An exposed phenylalanine, on a helix with two more phenylalanines close by, marks the binding site on this target, the toxin subunit of an Actinomyces toxin-antitoxin system. We follow a ranked series of variants of a 93-residue helical minibinder against it. All structures and outcomes here come from computation, not from measurements of binding.

Target: MAVKVAIDTKALSDVCARFGVARLRVFGSVLTERFDPRTSDIDFLVDFQAGREDRFADFFGLQDELTRIFGRKIDLVIADSVKNPYFKSSALRGAADVYAA

Starting binder: SKELKEYEKYIIEELKGFLKEGFAYVRRESKASKKEIKKIEKVLTNIYNEFVRLVKEAVENLGLEEAIELIELLQKRYKKKIKKEVREFLDAQ

A model of the two together, with the target as the first chain:
Amino acid sequence: MAVKVAIDTKALSDVCARFGVARLRVFGSVLTERFDPRTSDIDFLVDFQAGREDRFADFFGLQDELTRIFGRKIDLVIADSVKNPYFKSSALRGAADVYAA
Amino acid sequence: SKELKEYEKYIIEELKGFLKEGFAYVRRESKASKKEIKKIEKVLTNIYNEFVRLVKEAVENLGLEEAIELIELLQKRYKKKIKKEVREFLDAQ
């Protein structure tokens, strides 16, 4: 599936490294023809590295930087890649990787 | 079941840890008065207490698989509620 928004991969990688992201994916409308590149929200699915000491700083910091990079509202969802079979199945089927550490 | 009671204990303590991280974050990042910080901490504590109540109800009333599924959804929802309240409190500063 093609990601319907332009990605500044250098800026994205720098932010993901800063906040201890192990994997960042996009899902939802950004992968579809319904996506409006100017106005649509972007859904992200994040896996943080183990051992993070300040999950609020990581989450809010990442959320704020993604909003800045993409210039629009983003919805940031933490992956429970091991323990939620419904979400894991749905997200993996449709999600596209945009960063891996 | 014994397994479900062990899971209950684990998940309640995990969200309690998350709550304490939220308190620390608010205290560090907020310019608000001690009185206003205490007020948001009470709001967050009430969210946690509601989570605990719902988890205990799930353990008492559902089978193992069904309870685990519900509790994982509750954890996700209640962490989101806590994050939303923290964000809104800080943005109002």

That phenylalanine is target F56, and the binder's first and third helices surround it with F18, E21, Y25, I82, K83 and V86. Salt bridges lie around this center: binder E14 and E21 pair with target R55, binder R28 with target D54, and binder R87 with target D64. Every swap below is in the binder.

## Variant 1: E72N and K76L

Consider E72N and K76L, in the third helix, where E72 rests against target K83 and K76 only grazes target F87. Relative to the starting design, predicted affinity is raised, and both swaps carry forward.

The binder settles into a shifted position. N72 hydrogen bonds to the backbone of target Y86 and K88 and lies against F87, while L76 meets target V77, F87 and L92. Binder Y7 also gains contacts with target N84 and Y86. Leucine plausibly suits this nonpolar patch better than lysine, though either swap could account for the gain.

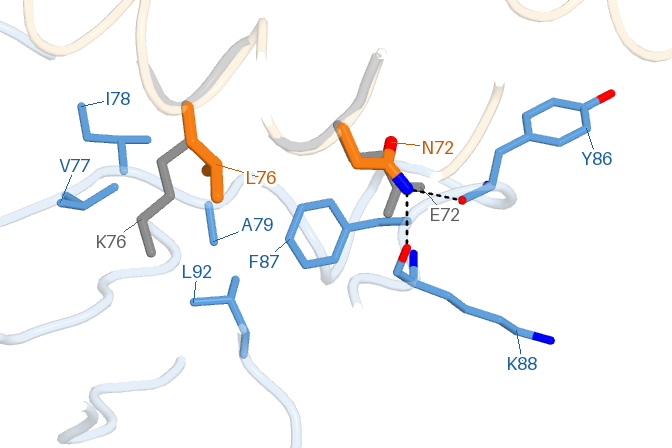
E72N and K76L near target V77, Y86, F87, K88 and L92, with the old binder laid onto the new pose, old side chains gray, new ones orange and target residues blue. Dashes in these pictures mark polar contacts in a single prediction; some don't hold up in repeat predictions, and the text doesn't count them.

## Variant 2: G17E

In the first helix, G17 makes only glancing contact with target R55. The predicted binding call for G17E is no change, so glycine stays.

Glutamate could pair with arginine, but E17 hardly reaches target R55 either. Elsewhere, binder K83 loses its contact with target F56. A nearby opposite charge does not guarantee a salt bridge.

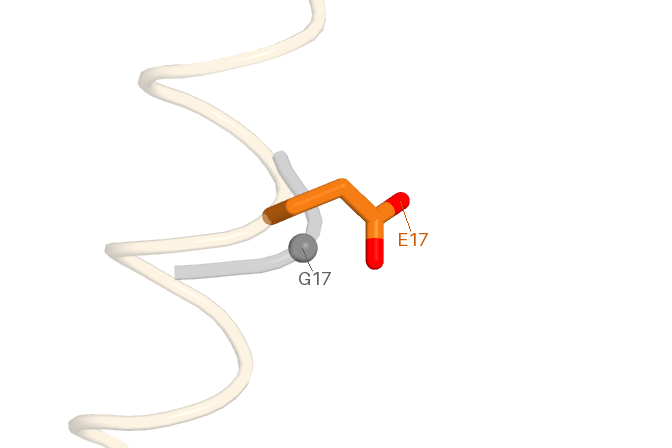
G17E, with no target residue close enough to be drawn.

## Variant 3: L64K, E69D and K83P

These swaps all lie in the third helix. L64 has no lasting target contact, E69 hydrogen bonds to target S90, and K83 lies against target F56, F59 and I78. The modeled complex is likely tighter than with the best design so far, and all three swaps are kept.

K64 remains uninvolved, and D69 gives up target S90 and just brushes K88. P83 sits against target F56, F59 and F60. Binder K79 and K80 gain contacts with target I78 and V77, respectively, while binder V86 leaves target F56. Taking a charge out of the aromatic cluster may outweigh proline's usual cost in a helix, but that swap is not tested alone.

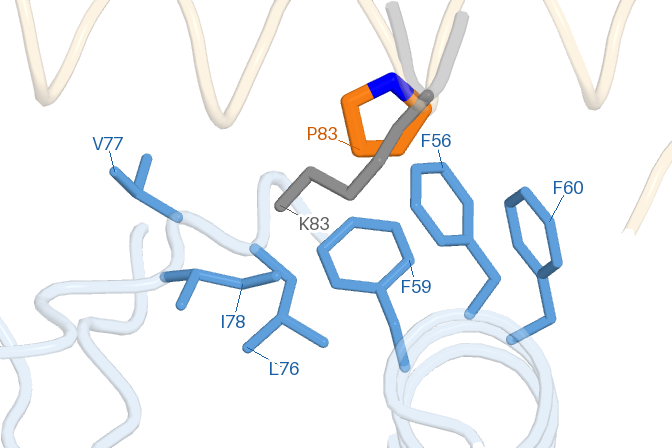
K83P beside target F56, F59, F60 and I78.

## Variant 4: E3L, Y10H and N72M

All three positions face one stretch of the target. In the first helix, E3 touches target Y86 and Y10 hydrogen bonds to the backbone of target K83 and N84; N72 does the same with target Y86 and K88. Together, the swaps sharply decrease predicted affinity and are dropped.

No reliable bound arrangement emerges. Methionine cannot replace asparagine's backbone-directed hydrogen bonds, and histidine has less reach than tyrosine, so a lost hold on this loop is a reasonable inference.

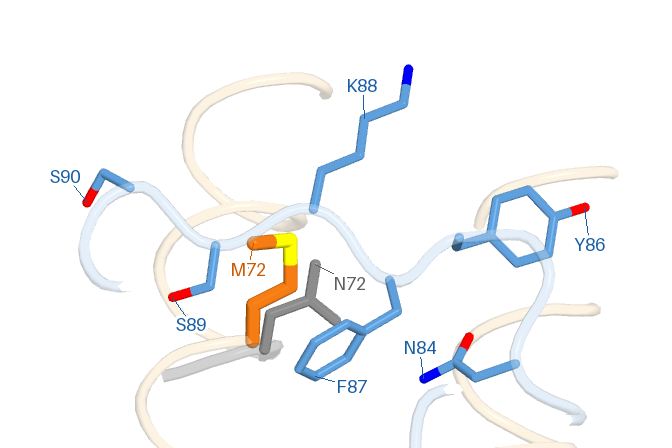
N72M laid onto the earlier pose, near target Y86, F87 and K88.

## Variant 5: E6A and K80E

E6, in the first helix, skims target Y86, while K80, in the third, lies along target D75 and V77. Modeling suggests that E6A with K80E greatly loosens binding, and neither is kept.

The binder can no longer be placed with confidence. Glutamate at position 80 would probably repel target D75, although a contribution from E6A cannot be excluded.

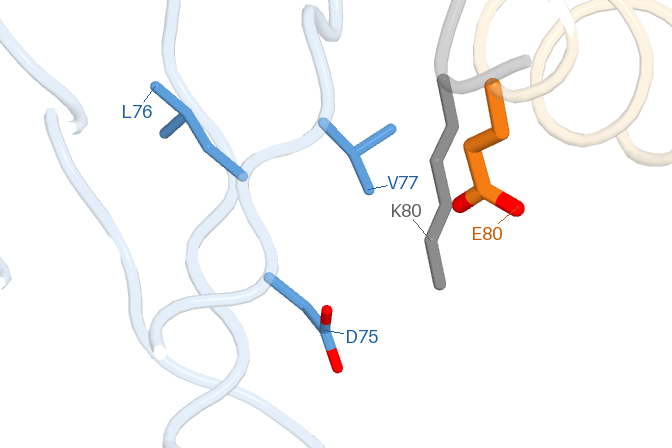
K80E laid onto the earlier pose, near target D75, L76 and V77.

## Variant 6: L76Y and R87M

Consider L76Y with R87M. Binder L76 nestles among target V77, A79 and F87, and R87, farther along the third helix, lies on target F60 while pairing with D64. Predicted affinity is greatly lowered, and the variant is set aside.

Its placement is uncertain. Tyrosine may be too bulky for leucine's space, and methionine cannot form the salt bridge; either could be responsible.

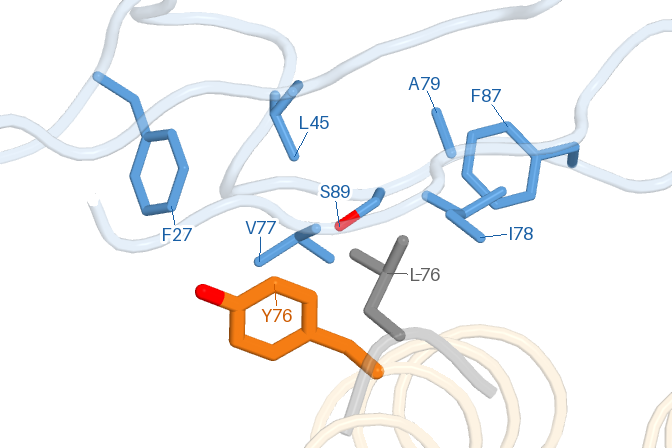
L76Y laid onto the earlier pose, near target V77, A79 and F87.

## Variant 7: L76A

Here only L76, the neighbor of target V77, A79 and F87, is changed. The predicted binding call for L76A is a large loss, so leucine stays.

No convincing complex forms in the model. Alanine is comfortable in helices, so the likely cause is lost nonpolar contact: a methyl group cannot fill the space. This single swap shows that position 76 matters in its own right.

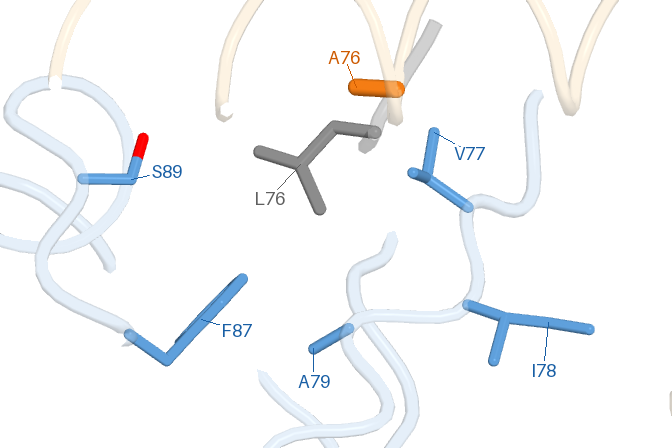
L76A laid onto the earlier pose, near target V77, A79 and F87.

## Variant 8: F18M, Y25M and R87V

From the first helix, F18 contacts target R55, F56 and I78, and Y25 covers target F56, A57 and F60. R87 pairs with target D64. With all three swapped, the complex is predicted to be far looser, and the best design so far stands.

The new contacts cannot be read reliably. Methionine is nonpolar but lacks a flat, rigid ring, and valine has neither arginine's reach nor its charge. Hydrophobicity alone appears insufficient.

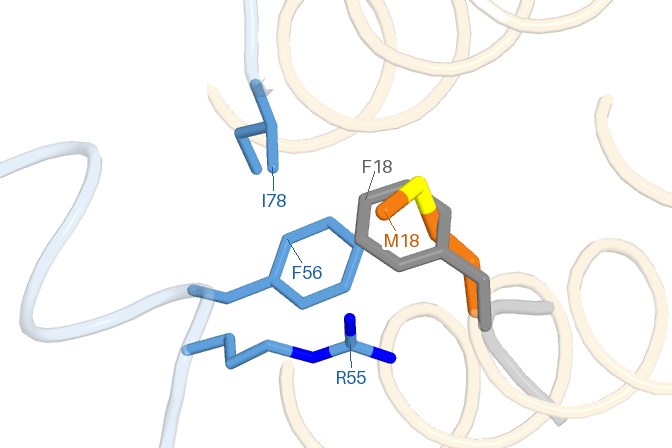
F18M laid onto the earlier pose, near target R55, F56 and I78.

## Variant 9: Q75A

Q75, in the third helix, only lightly touches target N84 and F87. The Q75A swap strongly decreases predicted affinity and is not kept.

A75 makes no stable target contact, the binder shifts, and its Y10 loses a hydrogen bond to the backbone of target K83. Glutamine may help position the binder indirectly, but its own contacts do not explain so large an effect.

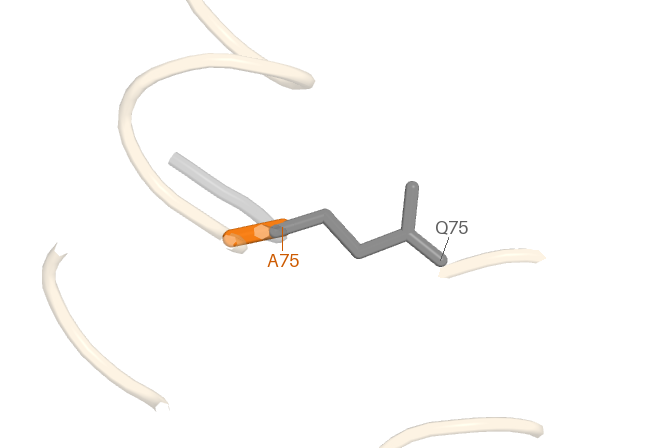
Q75A, with the old binder laid onto the new pose and no target residue close enough to be drawn.

## Variant 10: Y10Q and Y25L

Y10 bonds to the backbone of target K83 and N84, while Y25 lies over target F56, A57 and F60. Modeling suggests that replacing both greatly loosens binding, so the tyrosines remain.

The binder finds no clear position. Both replacements are shorter and nonaromatic, which could weaken two separate parts of the interface at once.

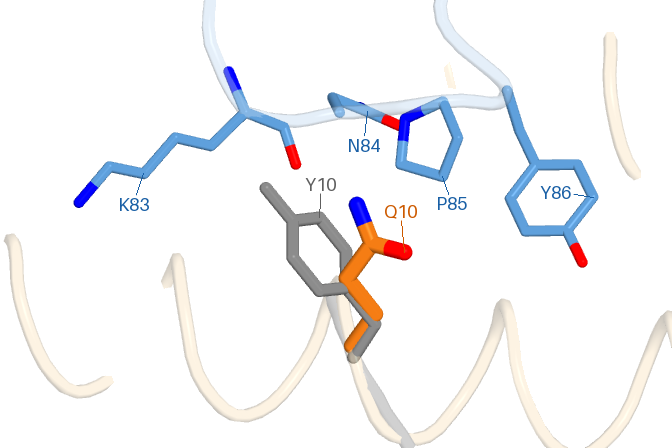
Y10Q laid onto the earlier pose, near target K83, N84, P85 and Y86.

## Variant 11: Y25K, R28A and L76V

Consider Y25K, R28A and L76V. Y25 covers target F56 and F60, R28 pairs with target D54, and L76 contacts target V77, A79 and F87. Expected affinity is lowered substantially, and none of the swaps carries forward.

Without a dependable structure, we can only infer causes: lysine brings charge to an aromatic surface, alanine removes a salt bridge, and valine is shorter than leucine and less suited to helices.

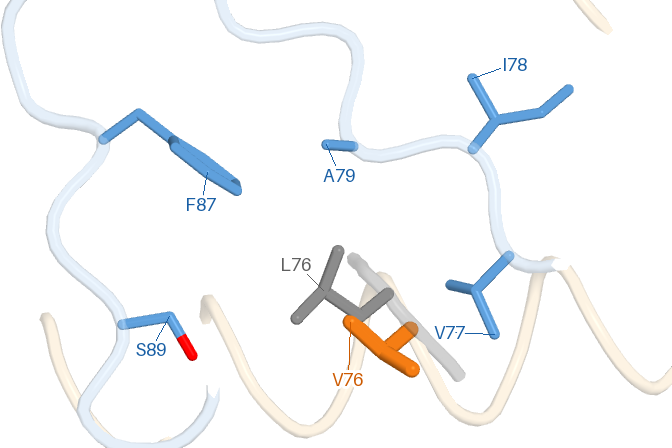
L76V laid onto the earlier pose, near target V77, A79 and F87.

## Variant 12: Y25N and K79F

Y25 rests on target F56, A57 and F60. K79, in the third helix, touches target I78 and pairs with D80, but also sits near the positive target R55. The computed binding call for the pair is a large loss, and both are discarded.

The bound arrangement is unresolved. Any relief of charge repulsion is apparently outweighed by losing the salt bridge, the tyrosine ring or both.

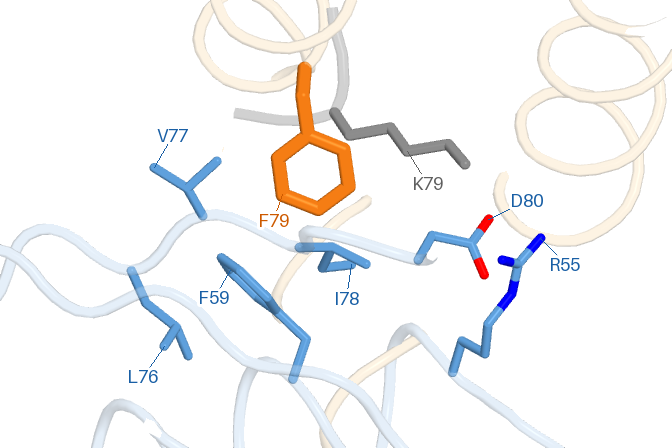
K79F laid onto the earlier pose, near target R55, F59, I78 and D80.

## Variant 13: Y10L, F18Y and I68M

Y10 bonds to the backbone of target K83 and N84, F18 meets target R55, F56 and I78, and I68, in the third helix, leans on target Y86. The complex bearing these swaps is predicted to be much looser, leaving the best design so far unchanged.

No trustworthy placement results. Leucine cannot supply tyrosine's hydrogen bonds, a hydroxyl at position 18 may be awkward to bury, and methionine is more flexible than isoleucine. Their effects cannot be separated.

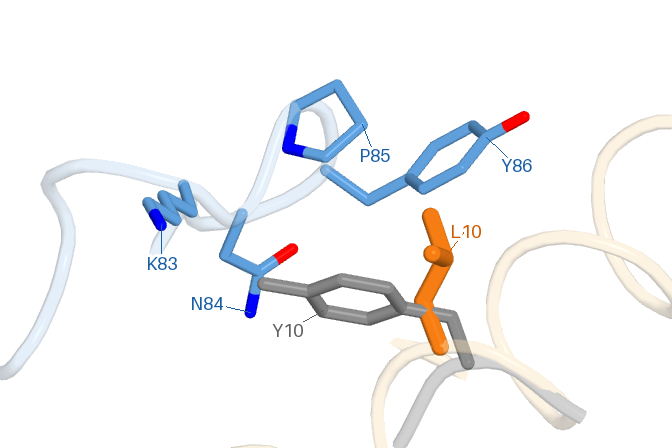
Y10L laid onto the earlier pose, near target K83, N84, P85 and Y86.

## Variant 14: I68D and R87L

Toward opposite ends of the third helix, I68 touches target Y86 and R87 engages target F60 and D64. Swapping both markedly decreases predicted affinity, and the originals stay.

The model gives no firm view of the contacts. Aspartate probably makes a poor partner for an aromatic ring, and leucine leaves target D64 without its salt bridge. Each replacement of R87 accompanies a large loss, though always alongside other swaps.

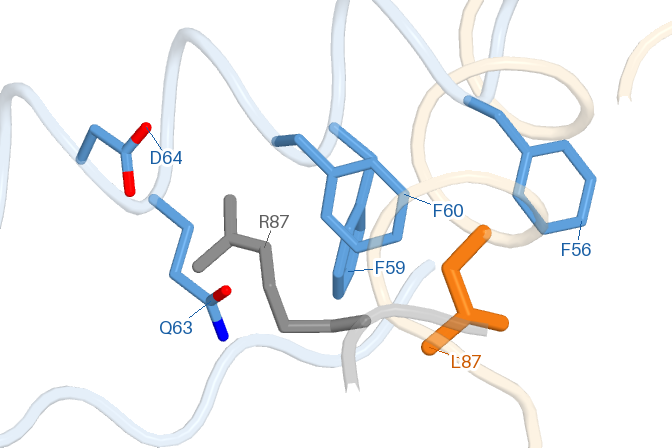
R87L laid onto the earlier pose, near target F60, Q63 and D64.

## Variant 15: F18D, Y25Q and L76H

F18 and Y25 flank target F56, and L76 sits against target V77, A79 and F87. Modeling suggests that these swaps loosen binding severely, and they are rejected.

The binder has no well-defined place on the target. The likely reason is that polar side chains pay to shed water and recover little against largely nonpolar surfaces.

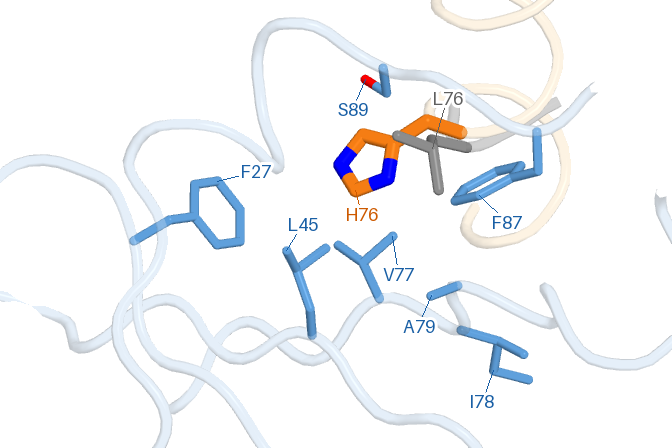
L76H laid onto the earlier pose, near target V77, A79 and F87.

## Variant 16: P83L

Consider P83L, where the third-helix proline faces target F56, F59 and F60. Relative to the best design so far, predicted affinity is raised, and the swap is kept.

L83 retains those neighbors and also reaches target I78. Binder V86 regains target F56, while binder K80 loses its contact with target V77. Leucine probably combines the reach of the original lysine with the nonpolar character of proline, and it suits a helical backbone better than proline does.

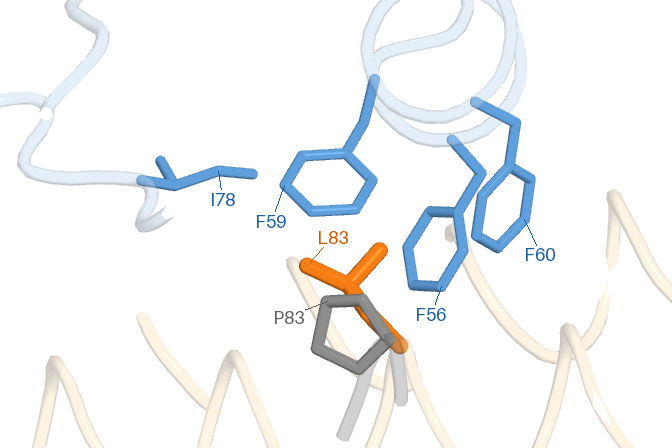
P83L beside target F56, F59, F60 and I78.

## Variant 17: E66K

E66, in the third helix, has no persistent contact with the target. The predicted binding call for E66K is no change, and glutamate stays.

K66 does not engage the target either, which probably explains why reversing this charge matters so little.

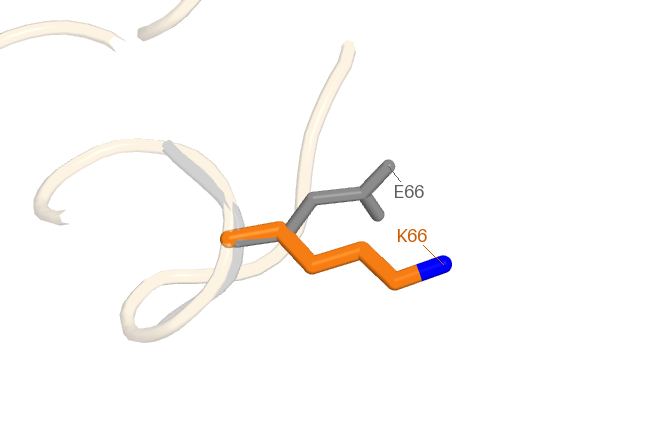
E66K, with no target residue close enough to be drawn.

## What the target wants

The best design overall is variant 16, which differs from the start by L64K, E69D, E72N, K76L and K83L. It ranks far above the start, and its interface is predicted with confidence.

Final binder: SKELKEYEKYIIEELKGFLKEGFAYVRRESKASKKEIKKIEKVLTNIYNEFVRLVKEAVENLGKEEAIDLINLLQLRYKKKILKEVREFLDAQ

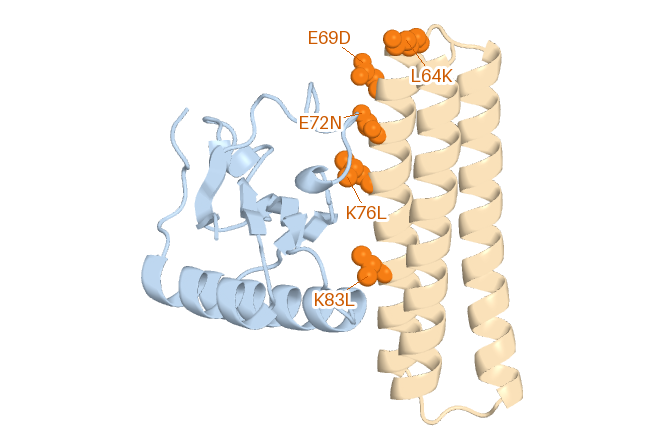
The whole final complex, with the target pale blue, the binder pale orange and side chains that differ from the start as orange spheres.

The predictions favor a binder that covers two neighboring nonpolar patches. Around target F56, F59 and F60, they favor aromatic rings at binder positions 18 and 25 and leucine at 83, supported by I82 and V86. At target V77, A79 and F87, they favor leucine at binder position 76. Single swaps support both leucines, whereas the case for the rings rests on combined swaps.

Along the target loop bearing N84, Y86 and F87, the favored binder keeps Y7, Y10, I68 and N72, as well as Q75 despite its sparse contacts. Around the rim, it matches charges: binder E14 and E21 face target R55, and binder R28, K79, K80 and R87 face target D54, D80, D75 and D64, respectively.

The predictions argue against trimming binder L76 or Q75 to alanine. Less directly, they disfavor placing polar groups on the nonpolar patches, replacing the interface's aromatic rings, and removing or reversing the positive charges that face the target's aspartates.